Client: The target is a pesticin immunity protein from Massilia, possibly just one domain of it: MLAAAFVAAPACAADLTSYFPASGAAQFLVANFDLASIRSSFGPRRTLEQRTFASLGLVPTKVTQDEIEFDGADWLYSLKVLRRGDLNGDGIEDLEVCFVDKAKGASYNSQQALLVTRYSDSSLAVALRFAVTGCETFAN

The starting binder is a nanobody, numbered sequentially along its chain: QVQLVESGGGLVRTGGSLRLSCAASGSISKILGTKWYRQAPGLQREWIATILWNGLVAYASSVEGRFTGSRENEETVYLYLNNLEPEDTAVYYCEVVIEGSRRNYWGQGTQVTVSS

Folding the sequences together gives this model.
């Protein structure tokens, strides 16, 4: 039995495919993240036709290099890109994102670590069912 | 302290095109986005497009493929209305979201009328 012959072609970081911009990945998600890809109880209410922050009429109220924040009258949402790379090993770049959903005037506060990927230049980014630990997951 | 002026409306035939503009002035912090709405007589205001500070645009399904938004500069965006139909007849409004402000600013609107 040939031990060296069983080596699959090594994964090479130089062959990583990405459908995210080189910079401003958090800002990119405002118009390009499919909110229907996460649990319906988490994040802003969406419809079949309005599935992104921008299409729901939500505009960030604060923007940093890696974070966007939507500070509305009744709620706070934020997304922070914690890292990027081929995090699930499929050769397509992913983002590890911390997503915050916090009610104002109440104790509700929830946070979810998401693996977000994008499969083409014409598709929305989507959250996958792939466990990541970039931030603490909770829901009150 | 912030003024918005919509312009570019008018009367146009079915299949025609118009370019609307939304220009902001005054003591302005960073504009994070401009939203376009329209309202026909007796109907509720309808969101139609959002143009972000970075030039990304989201559209309502009712106008996607026919309307195109673009950011000219920090204060001015355009909305290009193509292949207009009589159902597009409405007053078109813009609204700006300013970083650090809990108030949004609205313009007075510009009338678009599409004849058959």
């Amino acid at each position: 039995m040939l031990a060296a012959a069983f080596v699959a072609a090594p994964a090479c970081a130089a062959d990583l495919t990405s459908y995210f911009p080189a910079s401003g990945a958090a800002q990119f998600l405002v118009a390009n993240f499919d909110l229907a890809s996460i649990r319906s109880s988490f994040g802003p209410r969406r419809t079949l036709e309005q599935r992104t922050f921008a299409s729901l009429g939500l505009v960030p109220t604060k923007v940093t290099q890696d974070e966007i924040e939507f500070d509305g009258a009744d709620w706070l949402y934020s997304l922070k890109v914690l890292r990027r790379g081929d995090l699930n090993g499929d050769g397509i770049e992913d983002l590890e994102v911390c997503f915050v959903d916090k009610a104002k005037g109440a104790s509700y506060n929830s946070q979810q670590a998401l693996l977000v990927t994008r499969y083409s230049d014409s598709s929305l980014a989507v959250a996958l069912r792939f466990a990541v630990t970039g931030c603490e997951t909770f829901a009150n | 302290q912030v003024q918005l002026v919509e312009s570019g409306g008018g009367l146009v035939r079915t299949g025609g095109s118009l370019r609307l503009s939304c220009a902001a002035s005054g003591s302005i912090s960073k504009i994070l986005g401009t939203k376009w709405y329209r309202q026909a007589p007796g109907l509720q205001r309808e969101w139609i497009a959002t143009i972000l500070w970075n030039g990304l645009v989201a559209y309502a399904s009712s106008v996607e493929g026919r309307f195109t938004g673009s950011r000219e500069n920090e204060e001015t965006v355009y909305l290009y209305l193509n292949n207009l139909e009589p159902e597009d007849t409405a007053v078109y409004y813009c609204e700006v979201v300013i970083e650090g402000s809990r108030r949004n600013y609205w313009g007075q609107g510009t009338q678009v009328t599409v004849s058959s």

Where do they meet?

Consultant: The target's site includes helical residues Gln27, Val30, Ala31, Ala54 and Ser55, a loop carrying Gly57, Val59 and Pro60, and a strand from Thr61 to Val63. All three binder CDRs and some framework residues face the target. Every structure and outcome here is computed by a model, with no assay behind it.

Client: The binder's Glu99, in CDR3, grazes the target's Thr61, Lys62 and Val63. Is binding gained or reduced with serine in its place?

Consultant: Reduced, by prediction, and no reliable pose emerges. Glutamate's charge may complement Lys62, though such faint contacts leave that uncertain.

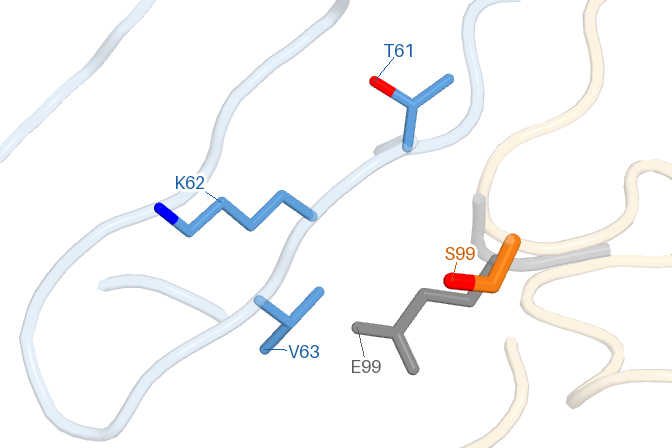
Serine in place of Glu99 near Thr61, Lys62 and Val63, with the old side chain gray, the new one orange and target residues blue. In every panel, a dashed line is a polar contact in that particular model; the discussion ignores those that don't recur across predictions.

Client: The binder's Lys30, in CDR1, has no stable contact. What's the outcome of arginine there?

Consultant: A predicted improvement, so it is carried forward. Arginine brushes the target's Val63, perhaps thanks to its longer reach. The binder's Thr50 loses hold of the target's Ala54, however, so the contacts don't fully explain the gain.

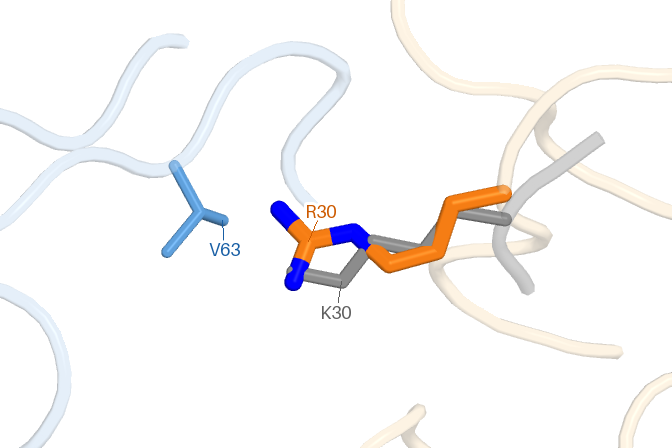
Arginine in place of Lys30, beside the target's Val63.

Client: Trp53, in CDR2, rests against the target's Gln27, Pro60 and Val63. Is a serine variant stronger or weaker than the running best?

Consultant: Weaker, in the model. Serine hydrogen-bonds to Gln27, but this small side chain apparently cannot make up for the lost packing.

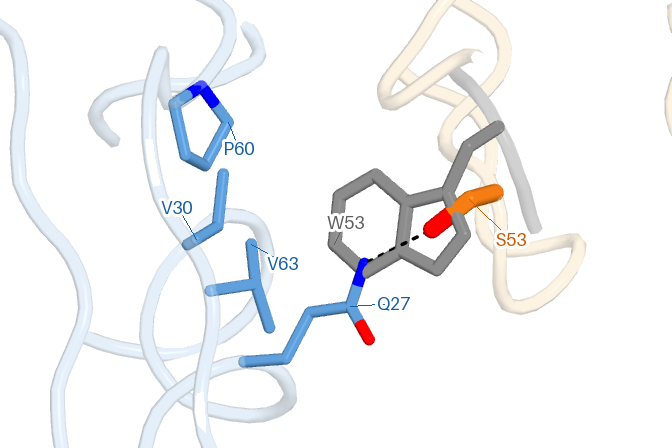
Serine in place of Trp53, with the target's Gln27, Val30, Pro60 and Val63.

Client: Gly100, in CDR3, shares a backbone hydrogen bond with the target's Thr61. Does asparagine there gain or lose binding?

Consultant: It gains, by prediction, and is kept. The same bond persists, so contacts offer no explanation. Asparagine is less flexible than glycine and may steady the loop.

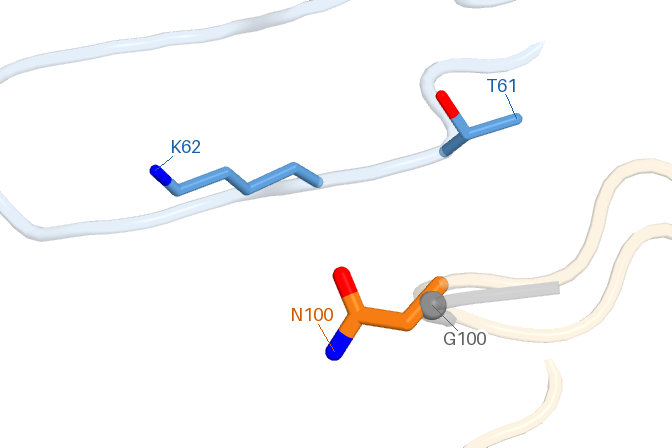
Asparagine in place of Gly100, with the target's Thr61 and Lys62.

Client: Leu52, in CDR2, lies against the target's Val59. What comes of valine in its place?

Consultant: A large predicted reduction, with no dependable pose. Valine is shorter and branches next to the backbone, so it probably fits this hydrophobic spot poorly.

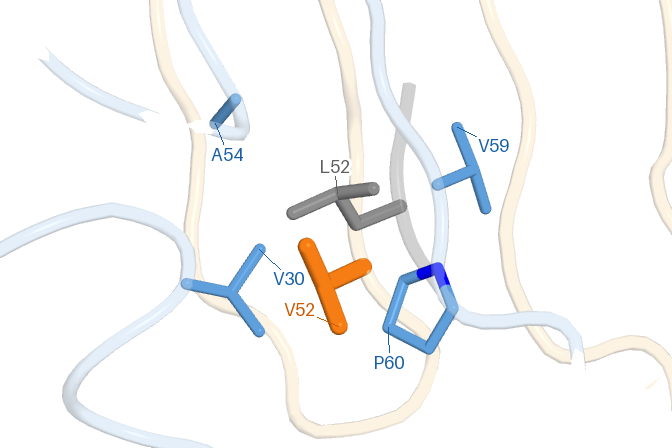
Valine in place of Leu52, with the target's Val30, Ala54, Val59 and Pro60.

Client: Leu56, also in CDR2, only skims the target's Ala31. Is a glycine variant stronger or weaker?

Consultant: Stronger, as modelled, and it becomes the running best. Glycine still skims Ala31, while the binder's Thr50 regains its packing and hydrogen bond with the target's Ala54. Removing the side chain may let CDR2 settle closer.

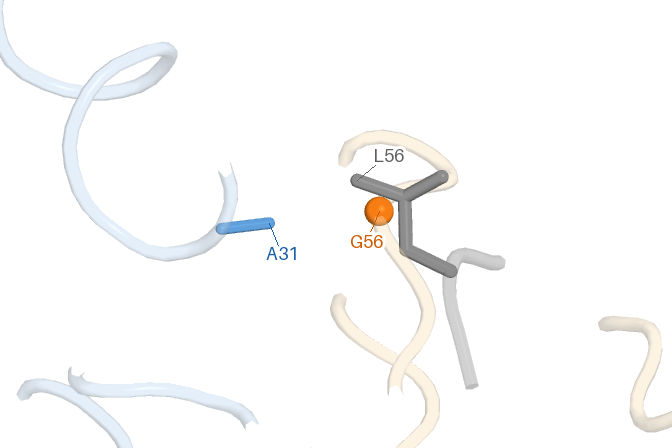
Glycine in place of Leu56, beside the target's Ala31.

Client: Trp53 still covers the target's Gln27, Pro60 and Val63. Is binding gained or reduced with tyrosine?

Consultant: Predicted binding is reduced. Tyrosine keeps Gln27 and Val63 but misses Pro60, and the binder's Asn54 loses a hydrogen bond to Gln27's backbone. The smaller ring seems to give up coverage without adding a polar contact.

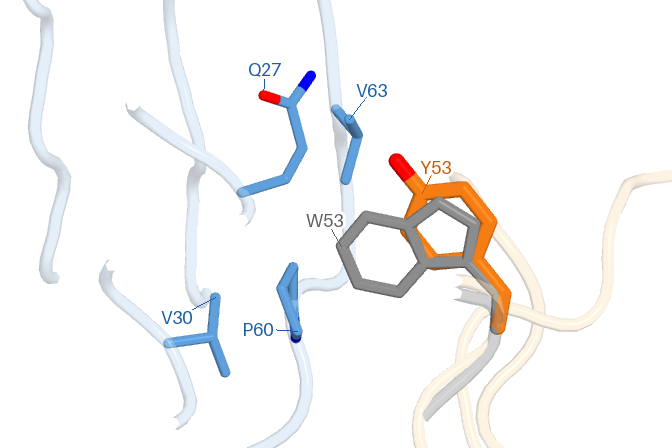
Tyrosine in place of Trp53, with the target's Gln27, Val30, Pro60 and Val63.

Client: The binder's Gly56 lightly touches the target's Ala31. What's the outcome of lysine there?

Consultant: A large computed reduction. Lysine merely grazes the target's Asn32, while the binder loses Thr50's packing on Ala54 and Asn54's bond to Gln27. A long, charged side chain may unseat CDR2.

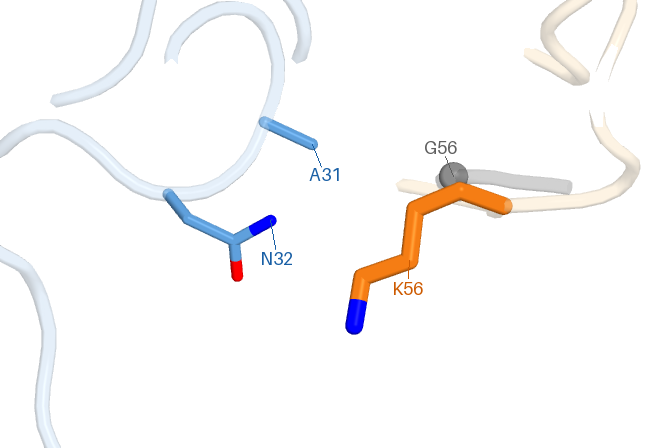
Lysine in place of Gly56, with the target's Ala31 and Asn32.

Client: Leu52 now nestles against the target's Val30 and Val59. Is an isoleucine variant stronger or weaker?

Consultant: Far weaker, by prediction. It keeps Val30 but loses Val59. The two side chains are the same size, so shape probably matters.

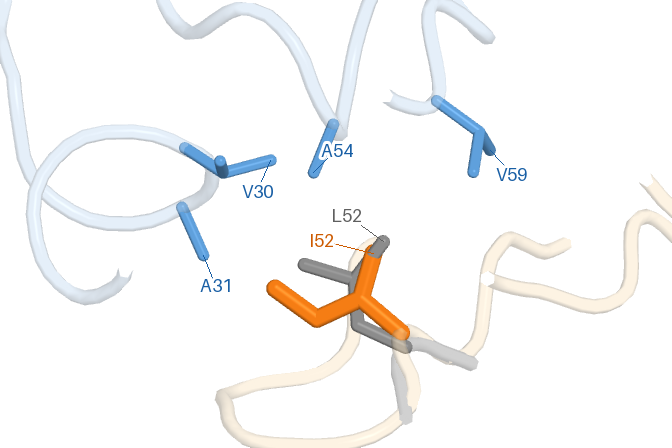
Isoleucine in place of Leu52, with the target's Val30, Ala31, Ala54 and Val59.

Client: Is binding gained or reduced with glutamate in place of Trp53, which sits on the target's Gln27, Pro60 and Val63?

Consultant: Gained, in the model, and this round's replacement stays. Glutamate hydrogen-bonds to Gln27, and the binder's Leu32, Trp47 and Asn54 add packing on the target's Lys62, Gly57 and Gln27, respectively. Serine also bonded to Gln27, so glutamate's reach or charge may be the difference, although serine was tried in an earlier design.

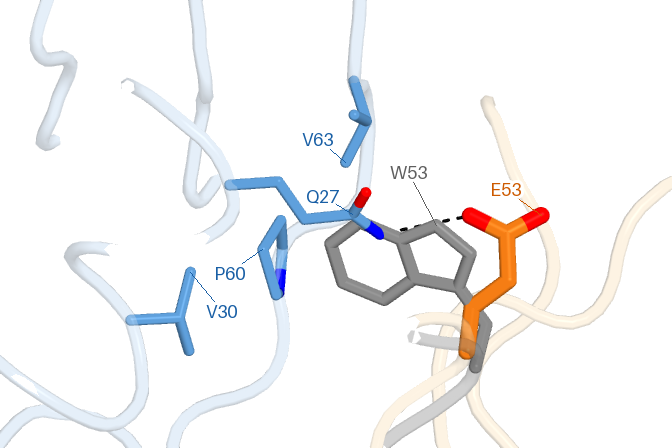
Glutamate in place of Trp53, with the target's Gln27, Val30, Pro60 and Val63.

Client: Gly33, in CDR1, just touches the target's Val59. What does arginine there bring?

Consultant: A steep predicted reduction, and the pose becomes uncertain. There may be no room for a side chain against that target loop.

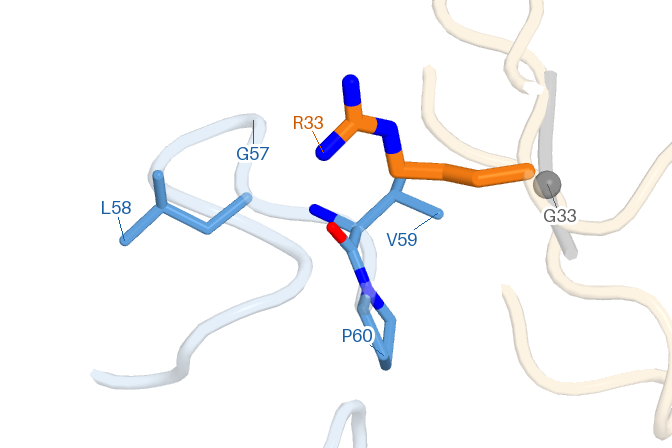
Arginine in place of Gly33, laid onto the earlier design's pose, with the target's Gly57, Leu58, Val59 and Pro60.

Client: Is methionine in place of Leu52, against the target's Val30 and Val59, stronger or weaker than the running best?

Consultant: Much weaker, as computed. It keeps both contacts and adds the target's Pro60, so contacts don't explain the drop. Its flexible chain may fit less snugly.

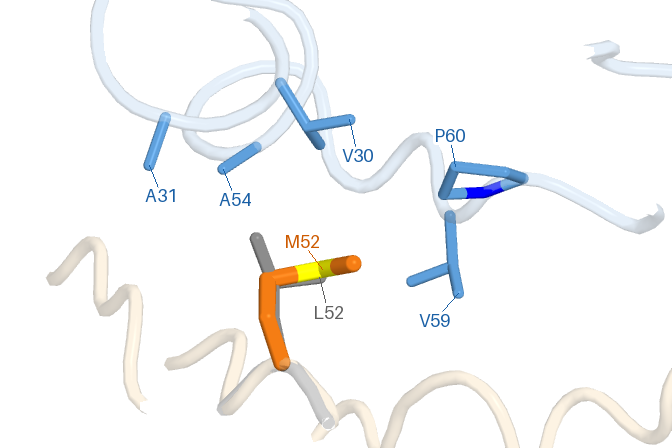
Methionine in place of Leu52, with the target's Val30, Ala31, Ala54, Val59 and Pro60.

Client: Is binding gained or reduced with serine in place of Gly33, at the edge of the target's Val59?

Consultant: Sharply reduced, by prediction, again without a trustworthy pose. Even a small side chain may crowd this spot, or CDR1 may need a backbone shape that favors glycine.

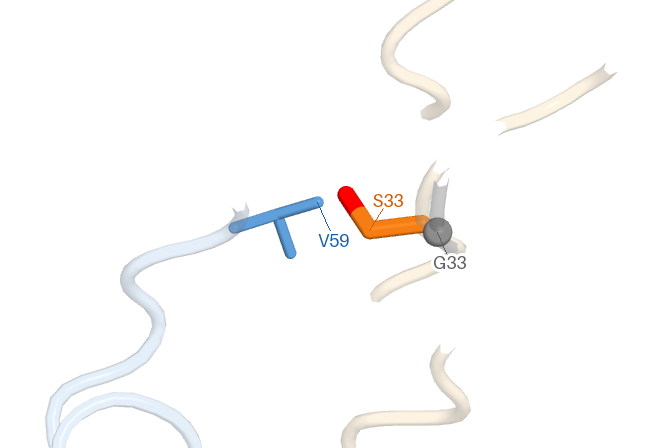
Serine in place of Gly33, laid onto the earlier design's pose, with the target's Val59.

Client: The binder's Arg30 now hydrogen-bonds to the backbone of the target's Val63. What's the outcome of aspartate there?

Consultant: A large modelled reduction. Aspartate makes no lasting contact, and the binder's Thr50 stops packing on Ala54. Being short and unable to donate a side-chain hydrogen bond, aspartate probably cannot fill arginine's role.

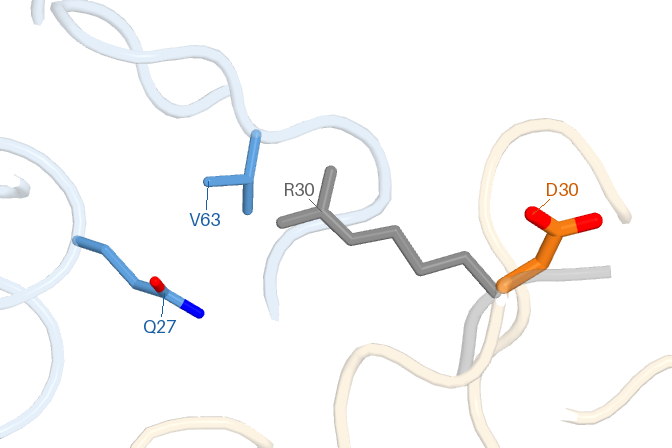
Aspartate in place of Arg30, with the target's Gln27 and Val63.

Client: With phenylalanine in place of Leu52, by the target's Val30 and Val59, is the binder stronger or weaker?

Consultant: Far weaker in the prediction, which finds no convincing pose. The rigid ring is probably too bulky.

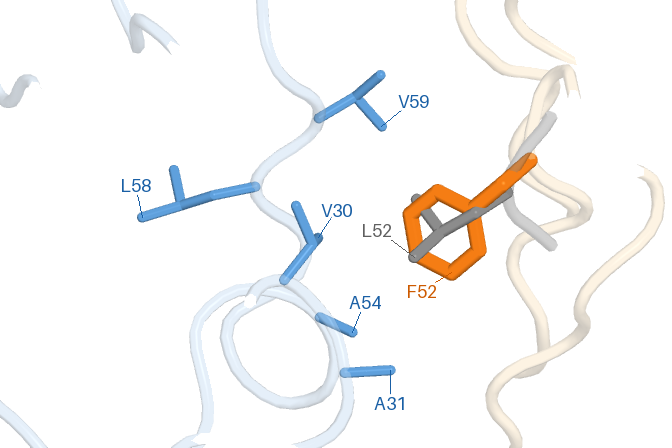
Phenylalanine in place of Leu52, with the target's Val30, Ala31, Ala54, Leu58 and Val59.

Client: And with tyrosine in place of Leu52, against those same valines, is binding gained or reduced?

Consultant: Greatly reduced, as modelled. Tyrosine touches the target's Val30, Ala54, Val59 and Pro60 and hydrogen-bonds to Leu58's backbone. But the binder's Thr50 loses Ala54, and its Lys35 stops packing on Gly57. The ring seems to win contacts at its neighbors' expense.

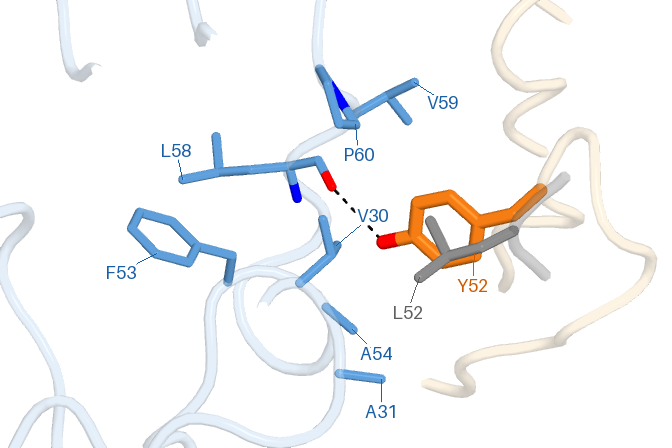
Tyrosine in place of Leu52, with the target's Val30, Ala31, Phe53, Ala54, Leu58, Val59 and Pro60.

Client: What's the outcome of proline in place of Gly56, which brushes the target's Ala31?

Consultant: A predicted reduction. Proline presses on Ala31, but again the binder's Thr50 loses Ala54 and its Lys35 loses packing on Gly57. Added bulk or stiffness probably shifts CDR2.

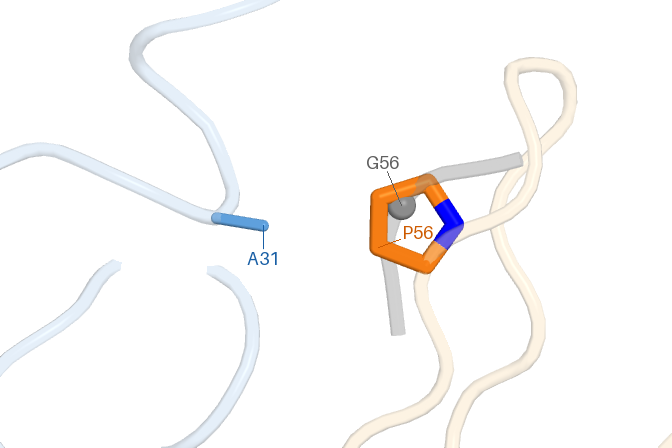
Proline in place of Gly56, beside the target's Ala31.

Client: The binder's Lys35 lies along the target's Gly57 and Val59 and hydrogen-bonds to Gly57's backbone. Is a glutamine variant stronger or weaker?

Consultant: Far weaker, by prediction, with no reliable pose. Shorter and uncharged, glutamine probably cannot both cover Val59 and reach that backbone.

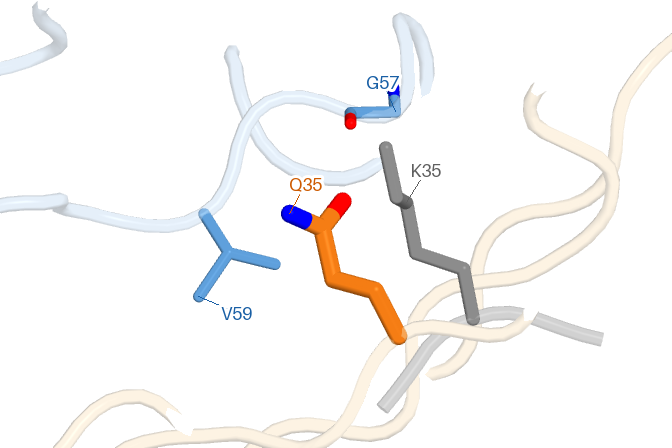
Glutamine in place of Lys35, with the target's Gly57 and Val59.

Client: Which design is best overall?

Consultant: The one combining Arg30, Glu53, Gly56 and Asn100. It is predicted to bind far better than the start, with a confidently modelled interface: QVQLVESGGGLVRTGGSLRLSCAASGSISRILGTKWYRQAPGLQREWIATILENGGVAYASSVEGRFTGSRENEETVYLYLNNLEPEDTAVYYCEVVIENSRRNYWGQGTQVTVSS

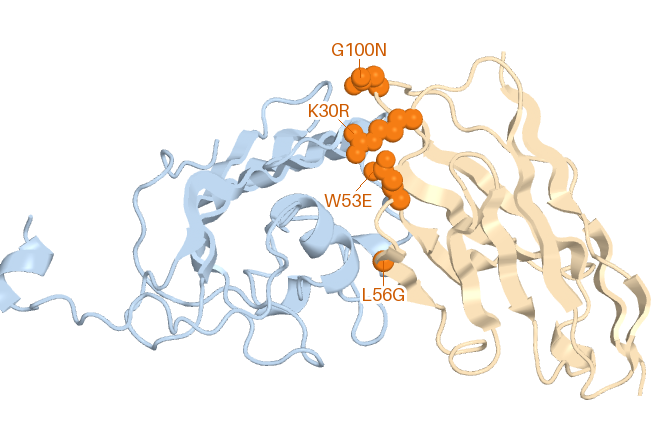
The final complex, with the target pale blue, the binder pale orange and side chains that differ from the start as orange spheres.

Client: So what does this target want from a binder?

Consultant: The predictions favor a close fit around the target's Val59. That means leucine at binder position 52, spanning Val30 and Val59, and lysine at 35, reaching Gly57's backbone. They favor glycine at 33 and 56, the latter probably helping the binder's Thr50 sit on Ala54.

Around that center, they favor arginine at 30 for the target's Val63 backbone, glutamate at 53 for Gln27, glutamate kept at 99, and asparagine at 100, whose backbone pairs with Thr61. The binder's Leu32, Trp47, Ala58 and Val97 add packing, and its Arg102 forms a salt bridge with the target's Asp71 despite the like charge of Lys104 nearby, though no round tests those positions.

The predictions argue against shorter, differently shaped or aromatic side chains at 52, added bulk at 33 or 56, aspartate at 30 and glutamine at 35. Extra contacts at one position are no guarantee of better predicted binding, especially when neighbors lose theirs.